Target, an immunity protein 45 domain-containing protein from Pseudomonadota: MFEKVKLVDSRDACIWHGNILRARGKYPYEEFVDFMVFETLSEDRPHGLIVTSGYKAGLILVYLPKESSSLDGGVDREWVVSNWDKWIYPDCNVSDVYLIDKYEATPII

Starting nanobody (VHH): QWQLVESGGGLVQAGGSLRLSCTASGFLSSVLGVGWYRQTAGNEREWVAFIRQVLPPIYADSVKGRFTISRDNAKNTVYLQMNSLKPEDTAVYYCAASKYGSRADIDYWGQGTPVTVSS

Backbone model:
Amino acid sequence: MFEKVKLVDSRDACIWHGNILRARGKYPYEEFVDFMVFETLSEDRPHGLIVTSGYKAGLILVYLPKESSSLDGGVDREWVVSNWDKWIYPDCNVSDVYLIDKYEATPII
Amino acid sequence: QWQLVESGGGLVQAGGSLRLSCTASGFLSSVLGVGWYRQTAGNEREWVAFIRQVLPPIYADSVKGRFTISRDNAKNTVYLQMNSLKPEDTAVYYCAASKYGSRADIDYWGQGTPVTVSS
């Protein structure tokens, strides 16, 4: 069974730390790029997106403004949808972005 | 203190090319994004191009295919290659930097370099 959840189709009001926004990449980069939501200690920039896929993994894309915050403490999903073009990545249409809850658990070695 | 200094502006015939340069006094690695904006008399500054370390450059629709932004971290410099220039490209061009990585959120501005494109 195969389910896909697009960001624009999600019923959740919030995007939480560790959630992943998967967008289509653009040549010469990988076909897909993952942005993970992380939390900061800053009141002015409480949330950020960090790349977690490919050779750019570990690099911060953007810090989000306080207006992006949900009242529940995460990132407001509607804000992200409305501000995707200016704040995040306009070369991928927000309607093509997937929301992923988390990566699989760390394998036992 | 962060400073941005533009150069390379001037007068050019339509169809011509110019390369703008912007040298930063602080390290470009200490900001998440850098870009170019332009302003004509009586209008607000408009975004032209923006580059972040983690993604390909992005461009305003009016300049796609004609303008190319690039950065040279060793020289602490950002460039705007402007080809196939049109009279509508006449403006003062500003270099800009964003600590936080959004073209909607600029922290540092240069003083501007004028570009005039004659027909």

The site on the target comprised a hydrophobic patch around Phe35, Val51 and Leu61, the strand bearing Tyr63, the helical Asp85–Ile88 segment and nearby loops. The binder's CDR2 covered the patch, its CDR1 residue Leu32 lay against target Ile60, Val62 and Tyr63, and its CDR3 engaged Arg45, Tyr63 and the helix. Residues were numbered sequentially along each chain, not by an antibody scheme. All structures and binding effects were computed, and none was measured. Each step edited the incumbent, the best design so far, and was compared with it.

Step 1 introduced p.Ile58Leu + p.Tyr100Phe + p.Ser102Arg. Ile58 had touched target Pro90, Tyr100 had contacted Arg45 and Tyr63, and Ser102 had rested on Trp87 while hydrogen-bonding to the Lys86 backbone. Predicted affinity fell sharply, and the edits were discarded. The variant could not be placed reliably on the target, and no single edit could be blamed.

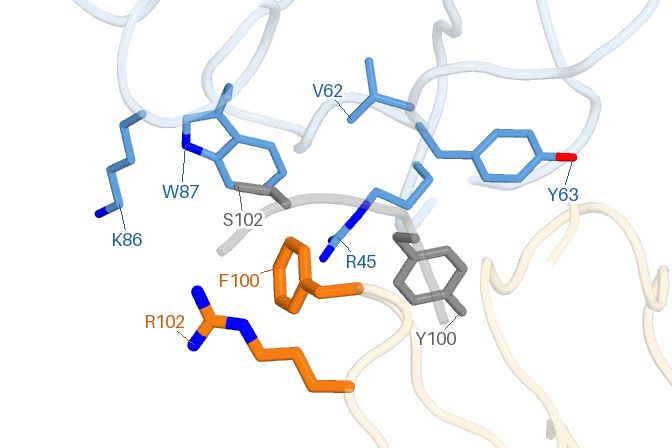
Binder edits p.Tyr100Phe + p.Ser102Arg, with old side chains in gray, new ones in orange and target residues, including Arg45, Tyr63 and Trp87, in blue. Dashes in these pictures mark polar contacts in a single prediction; only those that persist from model to model count as bonds in the text.

In step 2, p.Pro56Asn replaced a CDR2 proline lying against target Lys26 and Tyr29. The calculation disfavored it. Asn56 kept only Tyr29, and binder Gln53 lost contact with target Leu59, suggesting that the loop fitted more loosely in this background.

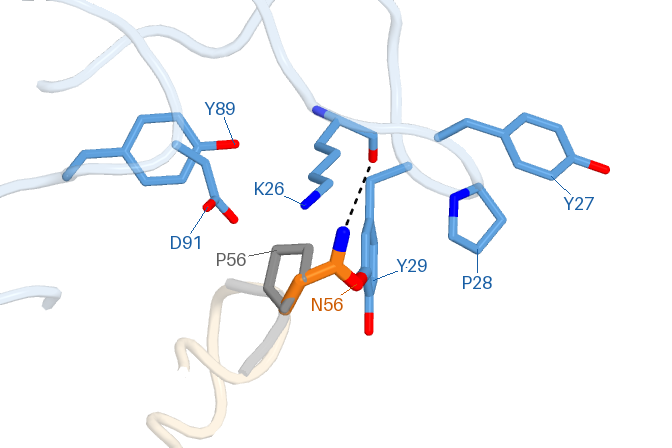
The p.Pro56Asn edit near target Lys26, Tyr29, Tyr89 and Asp91.

Step 3, p.Val54Trp, enlarged a residue nestled among target Val51, Leu59 and Leu61. The variant was expected to be a much weaker binder. No dependable complex emerged, probably because the indole was too large for a hydrophobic space that accommodated valine.

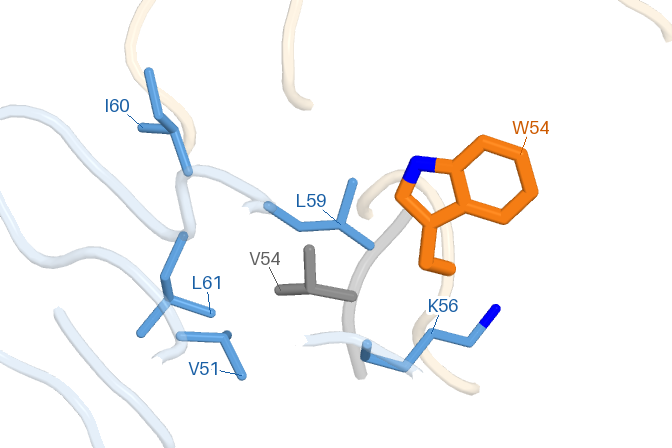
The p.Val54Trp edit with target Val51, Leu59 and Leu61.

Step 4 made p.Tyr100Gly, removing a ring that had leaned on target Arg45 and Tyr63 beside a main-chain hydrogen bond to Tyr63. The edit was predicted to diminish binding. Gly100 preserved the bond but not the packing, and the contact of binder Gln53 with target Leu59 disappeared. Backbone pairing alone apparently could not replace the aromatic surface.

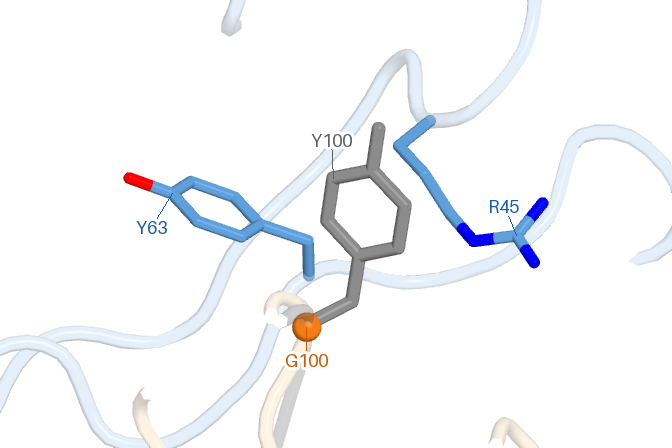
Target Arg45 and Tyr63 beside p.Tyr100Gly.

In step 5, p.Leu55Gly removed a side chain in contact with target Phe35, Leu61 and Tyr89. Predicted affinity was essentially unchanged, and the incumbent stayed. Gly55 only grazed target Pro28 and Tyr29, and binder Gln53 released Lys56 and Leu59. However, binder Val54 now reached Tyr29 and Lys56, and Arg52 bonded to the target's Trp87 backbone, which may have compensated.

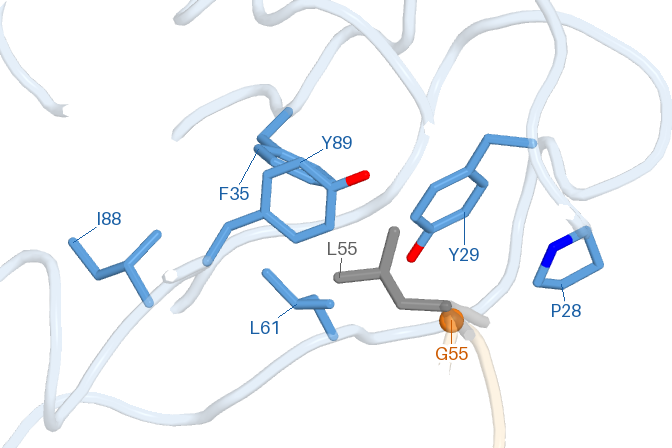
The p.Leu55Gly edit among target Tyr29, Phe35, Leu61 and Tyr89.

Step 6, p.Ala104Asp, altered a CDR3 alanine seated against target Lys86 and Trp87. It was strongly disfavored by the calculation, and the binding mode became uncertain. Despite the neighboring lysine, a carboxylate may have been too large, or too costly to desolvate, where a methyl group had sat.

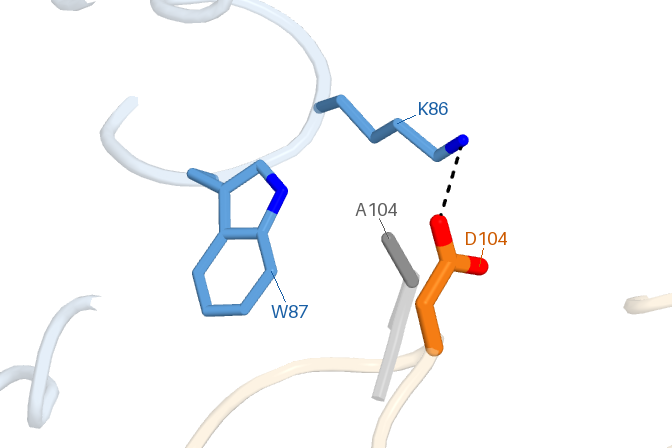
The p.Ala104Asp edit beside target Lys86 and Trp87.

Step 7 lengthened an acid through p.Asp105Glu. The aspartate had formed a salt bridge with target Arg45 and touched Trp87. Predicted affinity held about level, and the edit was not retained. Glu105 reproduced both interactions, while binder Leu55 gained target Val33, so the extra methylene seemed tolerated but of little use.

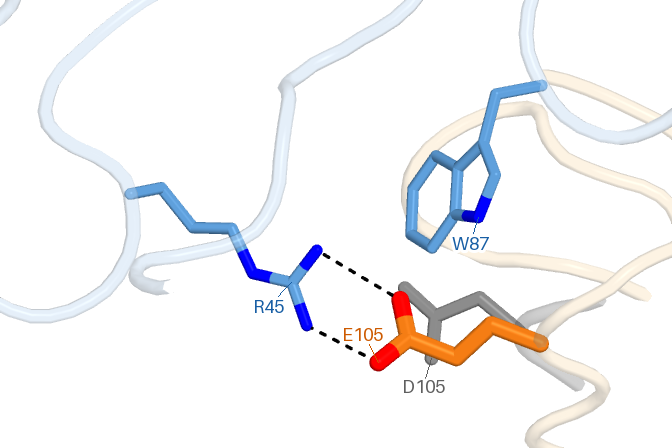
Target Arg45 and Trp87 with p.Asp105Glu.

In step 8, p.Arg52Leu replaced an arginine that lay on target Leu61 and hydrogen-bonded to the Ile88 backbone. The calculation showed no clear preference, leaving the starting design as incumbent. Leu52 merely brushed Leu61, and binder Gln53 lost target Leu59. The contacts did not explain why these losses cost so little.

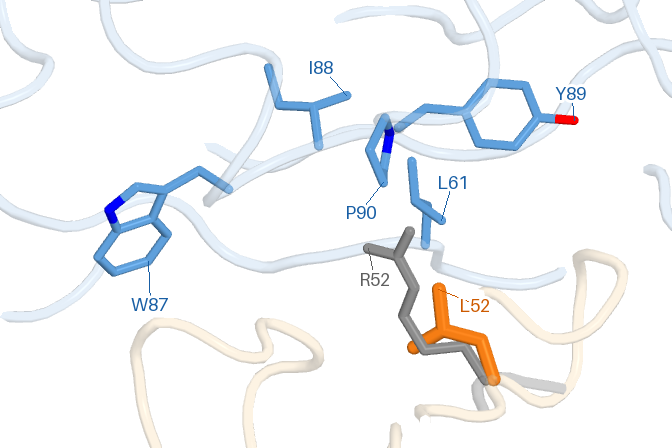
The p.Arg52Leu edit near target Leu61, Trp87 and Ile88.

Step 9 combined p.Pro56Asn + p.Ile58Leu + p.Asp105Arg. Pro56 had touched target Lys26 and Tyr29, Ile58 had touched Pro90, and Asp105 had paired with Arg45 beside Trp87. Predicted affinity rose, and this variant became the incumbent. Asn56 hydrogen-bonded to the target's Tyr27 backbone, Leu58 kept Pro90, and Arg105 formed a salt bridge with Glu67 while retaining Trp87. Within CDR2, Gln53 disengaged, Val54 met target Lys56, and the Leu55 backbone bonded to Tyr29. Since p.Pro56Asn alone had been disfavored, its companions presumably offset or altered its effect, but their contributions could not be separated.

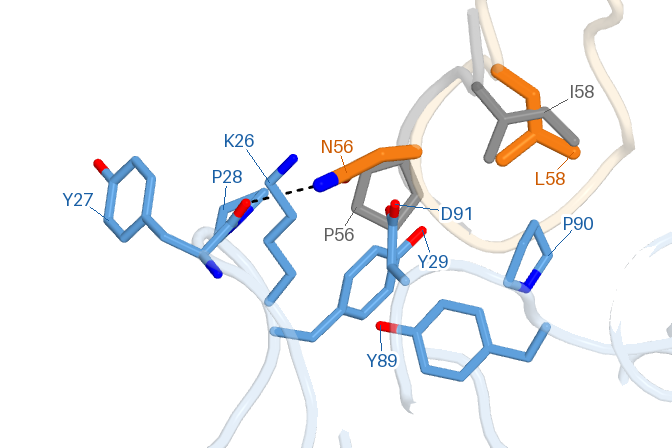
The p.Pro56Asn + p.Ile58Leu edits with target Lys26, Tyr27, Tyr29 and Pro90.

Step 10 applied p.Ala104Pro to the alanine against target Lys86 and Trp87. The edit was predicted to diminish binding greatly and was dropped. No trustworthy arrangement was obtained; proline's ring may have crowded these residues or distorted the CDR3 backbone.

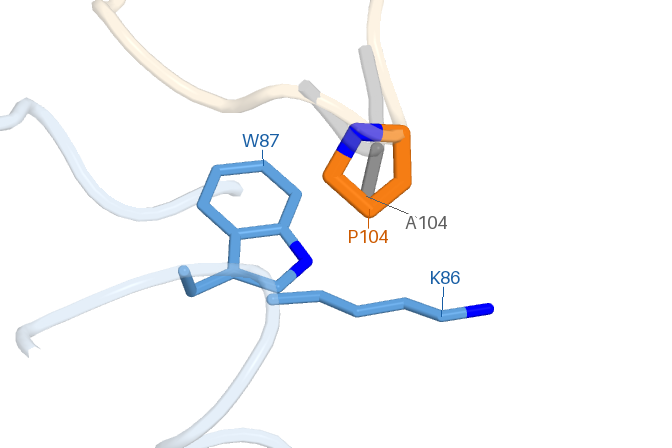
The p.Ala104Pro variant laid onto the earlier design's pose, with target Lys86 and Trp87.

In step 11, p.Arg103Ile replaced an arginine that formed a salt bridge with target Asp85 and lay along Lys86. The variant was expected to be a stronger binder and was carried forward. Ile103 kept only the Lys86 contact, where a neutral side chain perhaps suited the lysine's aliphatic stem better than another cation did. Binder Leu55 gained target Val33, and Asn56 exchanged its Tyr27 bond for one to Tyr89 and touched Lys26. Binder Arg52 lost its bond to Trp87, and Ala104 its contact with Lys86.

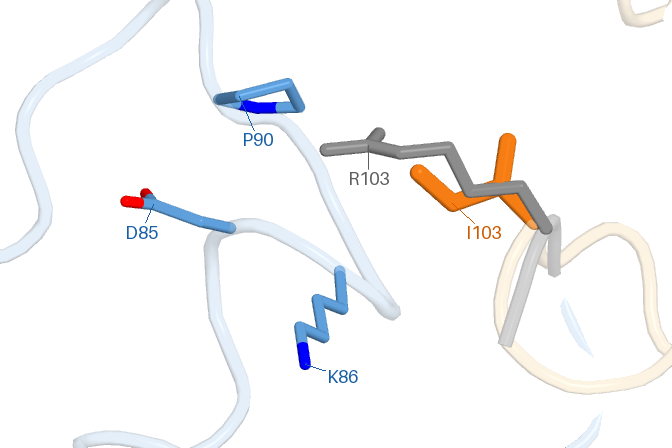
The p.Arg103Ile edit beside target Asp85, Lys86 and Pro90.

Step 12 introduced p.Leu55Tyr + p.Asn56Val + p.Ala104Trp. The Leu55 side chain had contacted target Val33, Phe35, Leu61 and Tyr89, Asn56 had hydrogen-bonded to Tyr89 and Asp91, and Ala104 had rested on Trp87. Predicted affinity fell steeply, and the incumbent stood. The complex could not be modelled with confidence. Crowding at position 104 would fit the earlier results there, although the other edits could also have contributed.

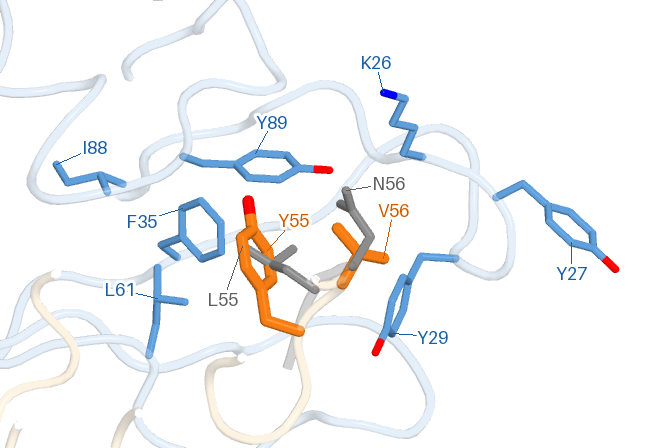
The p.Leu55Tyr + p.Asn56Val edits laid onto the earlier design's pose, near target Tyr29, Phe35 and Tyr89.

Step 13, p.Ile106Pro, changed a CDR3 residue with no persistent target contact. The calculation favored it, and it entered the incumbent. Pro106 also stayed off the target, but binder Ile103 gained a main-chain hydrogen bond with Lys86, Arg52 regained the Trp87 backbone, and Leu58 reached Asp91. Binder Leu32, Leu55 and Lys99 lost contacts with target Val62, Leu61 and Arg45, respectively. Proline may have acted indirectly, restricting the loop to a shape suited to the helix.

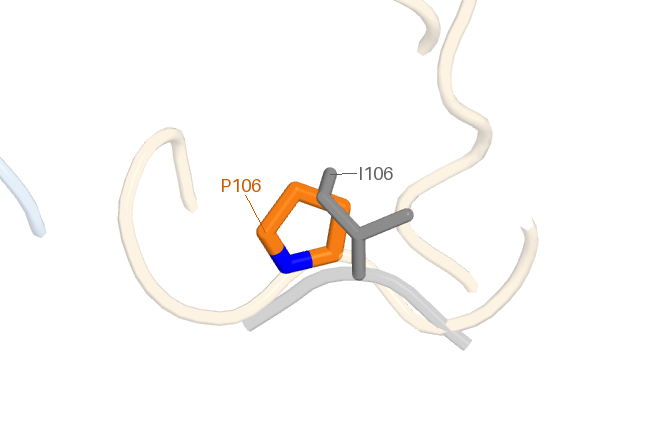
The p.Ile106Pro edit, with no target residue close enough to be drawn.

Step 14 made p.Pro57His + p.Ser102Leu + p.Ala104Glu. Pro57 had skimmed target Asp91, Ser102 had touched Trp87, and Ala104 had contacted Trp87 and Lys86, with a main-chain bond to the latter. The combination was heavily disfavored by the calculation and was set aside. Its position on the target was unresolved. Enlarging Ala104 was again a plausible cause, though it was not tested in isolation here.

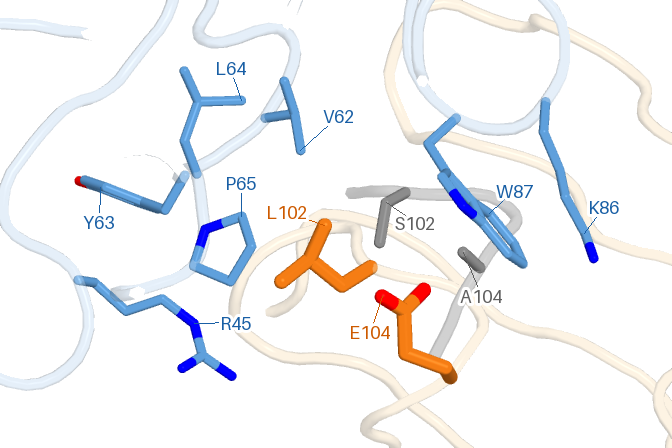
The p.Ser102Leu + p.Ala104Glu edits near target Tyr63, Pro65, Lys86 and Trp87.

In step 15, p.Leu55Phe replaced a leucine that touched target Val33, Phe35 and Tyr89 and bonded through its backbone to Tyr29. The result was expected to be a weaker binder and was not kept. Phe55 retained those interactions and added packing against Tyr29, Val51 and Leu61. However, binder Val54 lost Val51 and Leu61, and Leu32 lost Ile60, suggesting that the ring gained its contacts by displacing other binder residues.

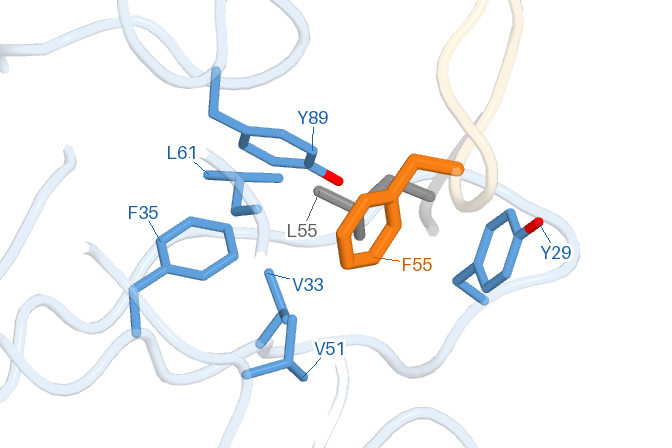
The p.Leu55Phe edit among target Val33, Phe35, Val51 and Leu61.

Step 16, p.Arg105Asn, removed an arginine that paired with target Glu67 and lay on Trp87, close to the like-charged Arg45. Predicted affinity fell, so arginine was retained. Asn105 made no salt bridge and scarcely reached Trp87, against which binder Ala104 also stopped packing. Losing these interactions probably outweighed any relief from repulsion.

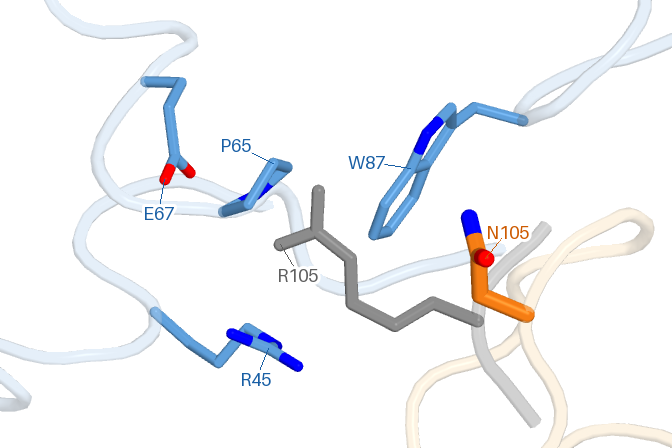
The p.Arg105Asn edit with target Arg45, Glu67 and Trp87.

Step 17 combined p.Asn56Pro + p.Leu58Ile + p.Lys99Leu. Asn56 had touched target Lys26 and Tyr29 and hydrogen-bonded to Tyr89 and Asp91, Leu58 had covered Tyr89 through Asp91, and Lys99 had made no lasting contact. The edits were predicted to diminish binding severely. Pro56 lacked the hydrogen bonds, Ile58 lost Tyr89, and Leu99 remained unengaged. Binder Lys64 also lost a salt bridge with Asp91. A looser hold on this target loop was a likely cause, although an effect of Leu99 on CDR3 could not be excluded.

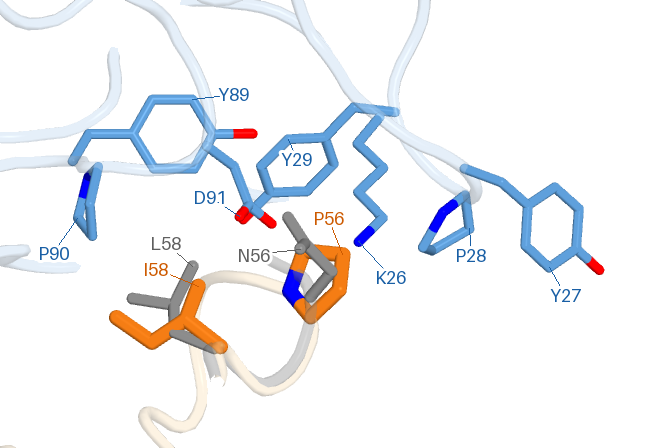
The p.Asn56Pro + p.Leu58Ile edits near target Tyr29, Tyr89, Pro90 and Asp91.

The best design, from step 13, carried p.Pro56Asn + p.Ile58Leu + p.Arg103Ile + p.Asp105Arg + p.Ile106Pro. Its interface was modelled confidently, and it was expected to be a far stronger binder than the starting nanobody.

Final sequence: QWQLVESGGGLVQAGGSLRLSCTASGFLSSVLGVGWYRQTAGNEREWVAFIRQVLNPLYADSVKGRFTISRDNAKNTVYLQMNSLKPEDTAVYYCAASKYGSIARPDYWGQGTPVTVSS

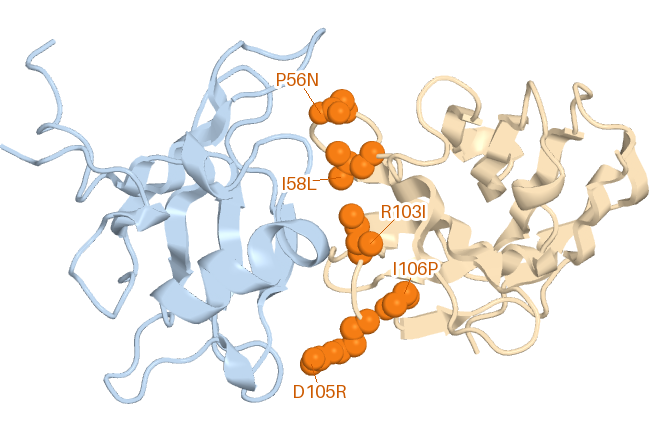
The final complex, with the target in pale blue, the binder in pale orange and side chains differing from the start as orange spheres.

Overall, the predictions favored a binder that held the hydrophobic patch with CDR2, and Tyr63 and the helix with CDR3. In CDR2, this meant a compact Val54, leucine rather than phenylalanine at 55, and a hydrogen-bonding Asn56 together with Leu58 against target Tyr89–Asp91. The Arg52 and Leu55 side chains could each be shortened at little predicted cost in the starting design. In CDR3, the calculation preferred an aromatic Tyr100, a hydrophobic Ile103 on target Lys86, a small Ala104 against Trp87, a charged residue at 105 able to form a salt bridge, and a conformationally restricted Pro106. It disfavored tryptophan at 54, glycine at 100, asparagine at 105 and every variant that replaced Ala104. Larger residues at 102 also fared poorly, although they were tried only alongside other edits.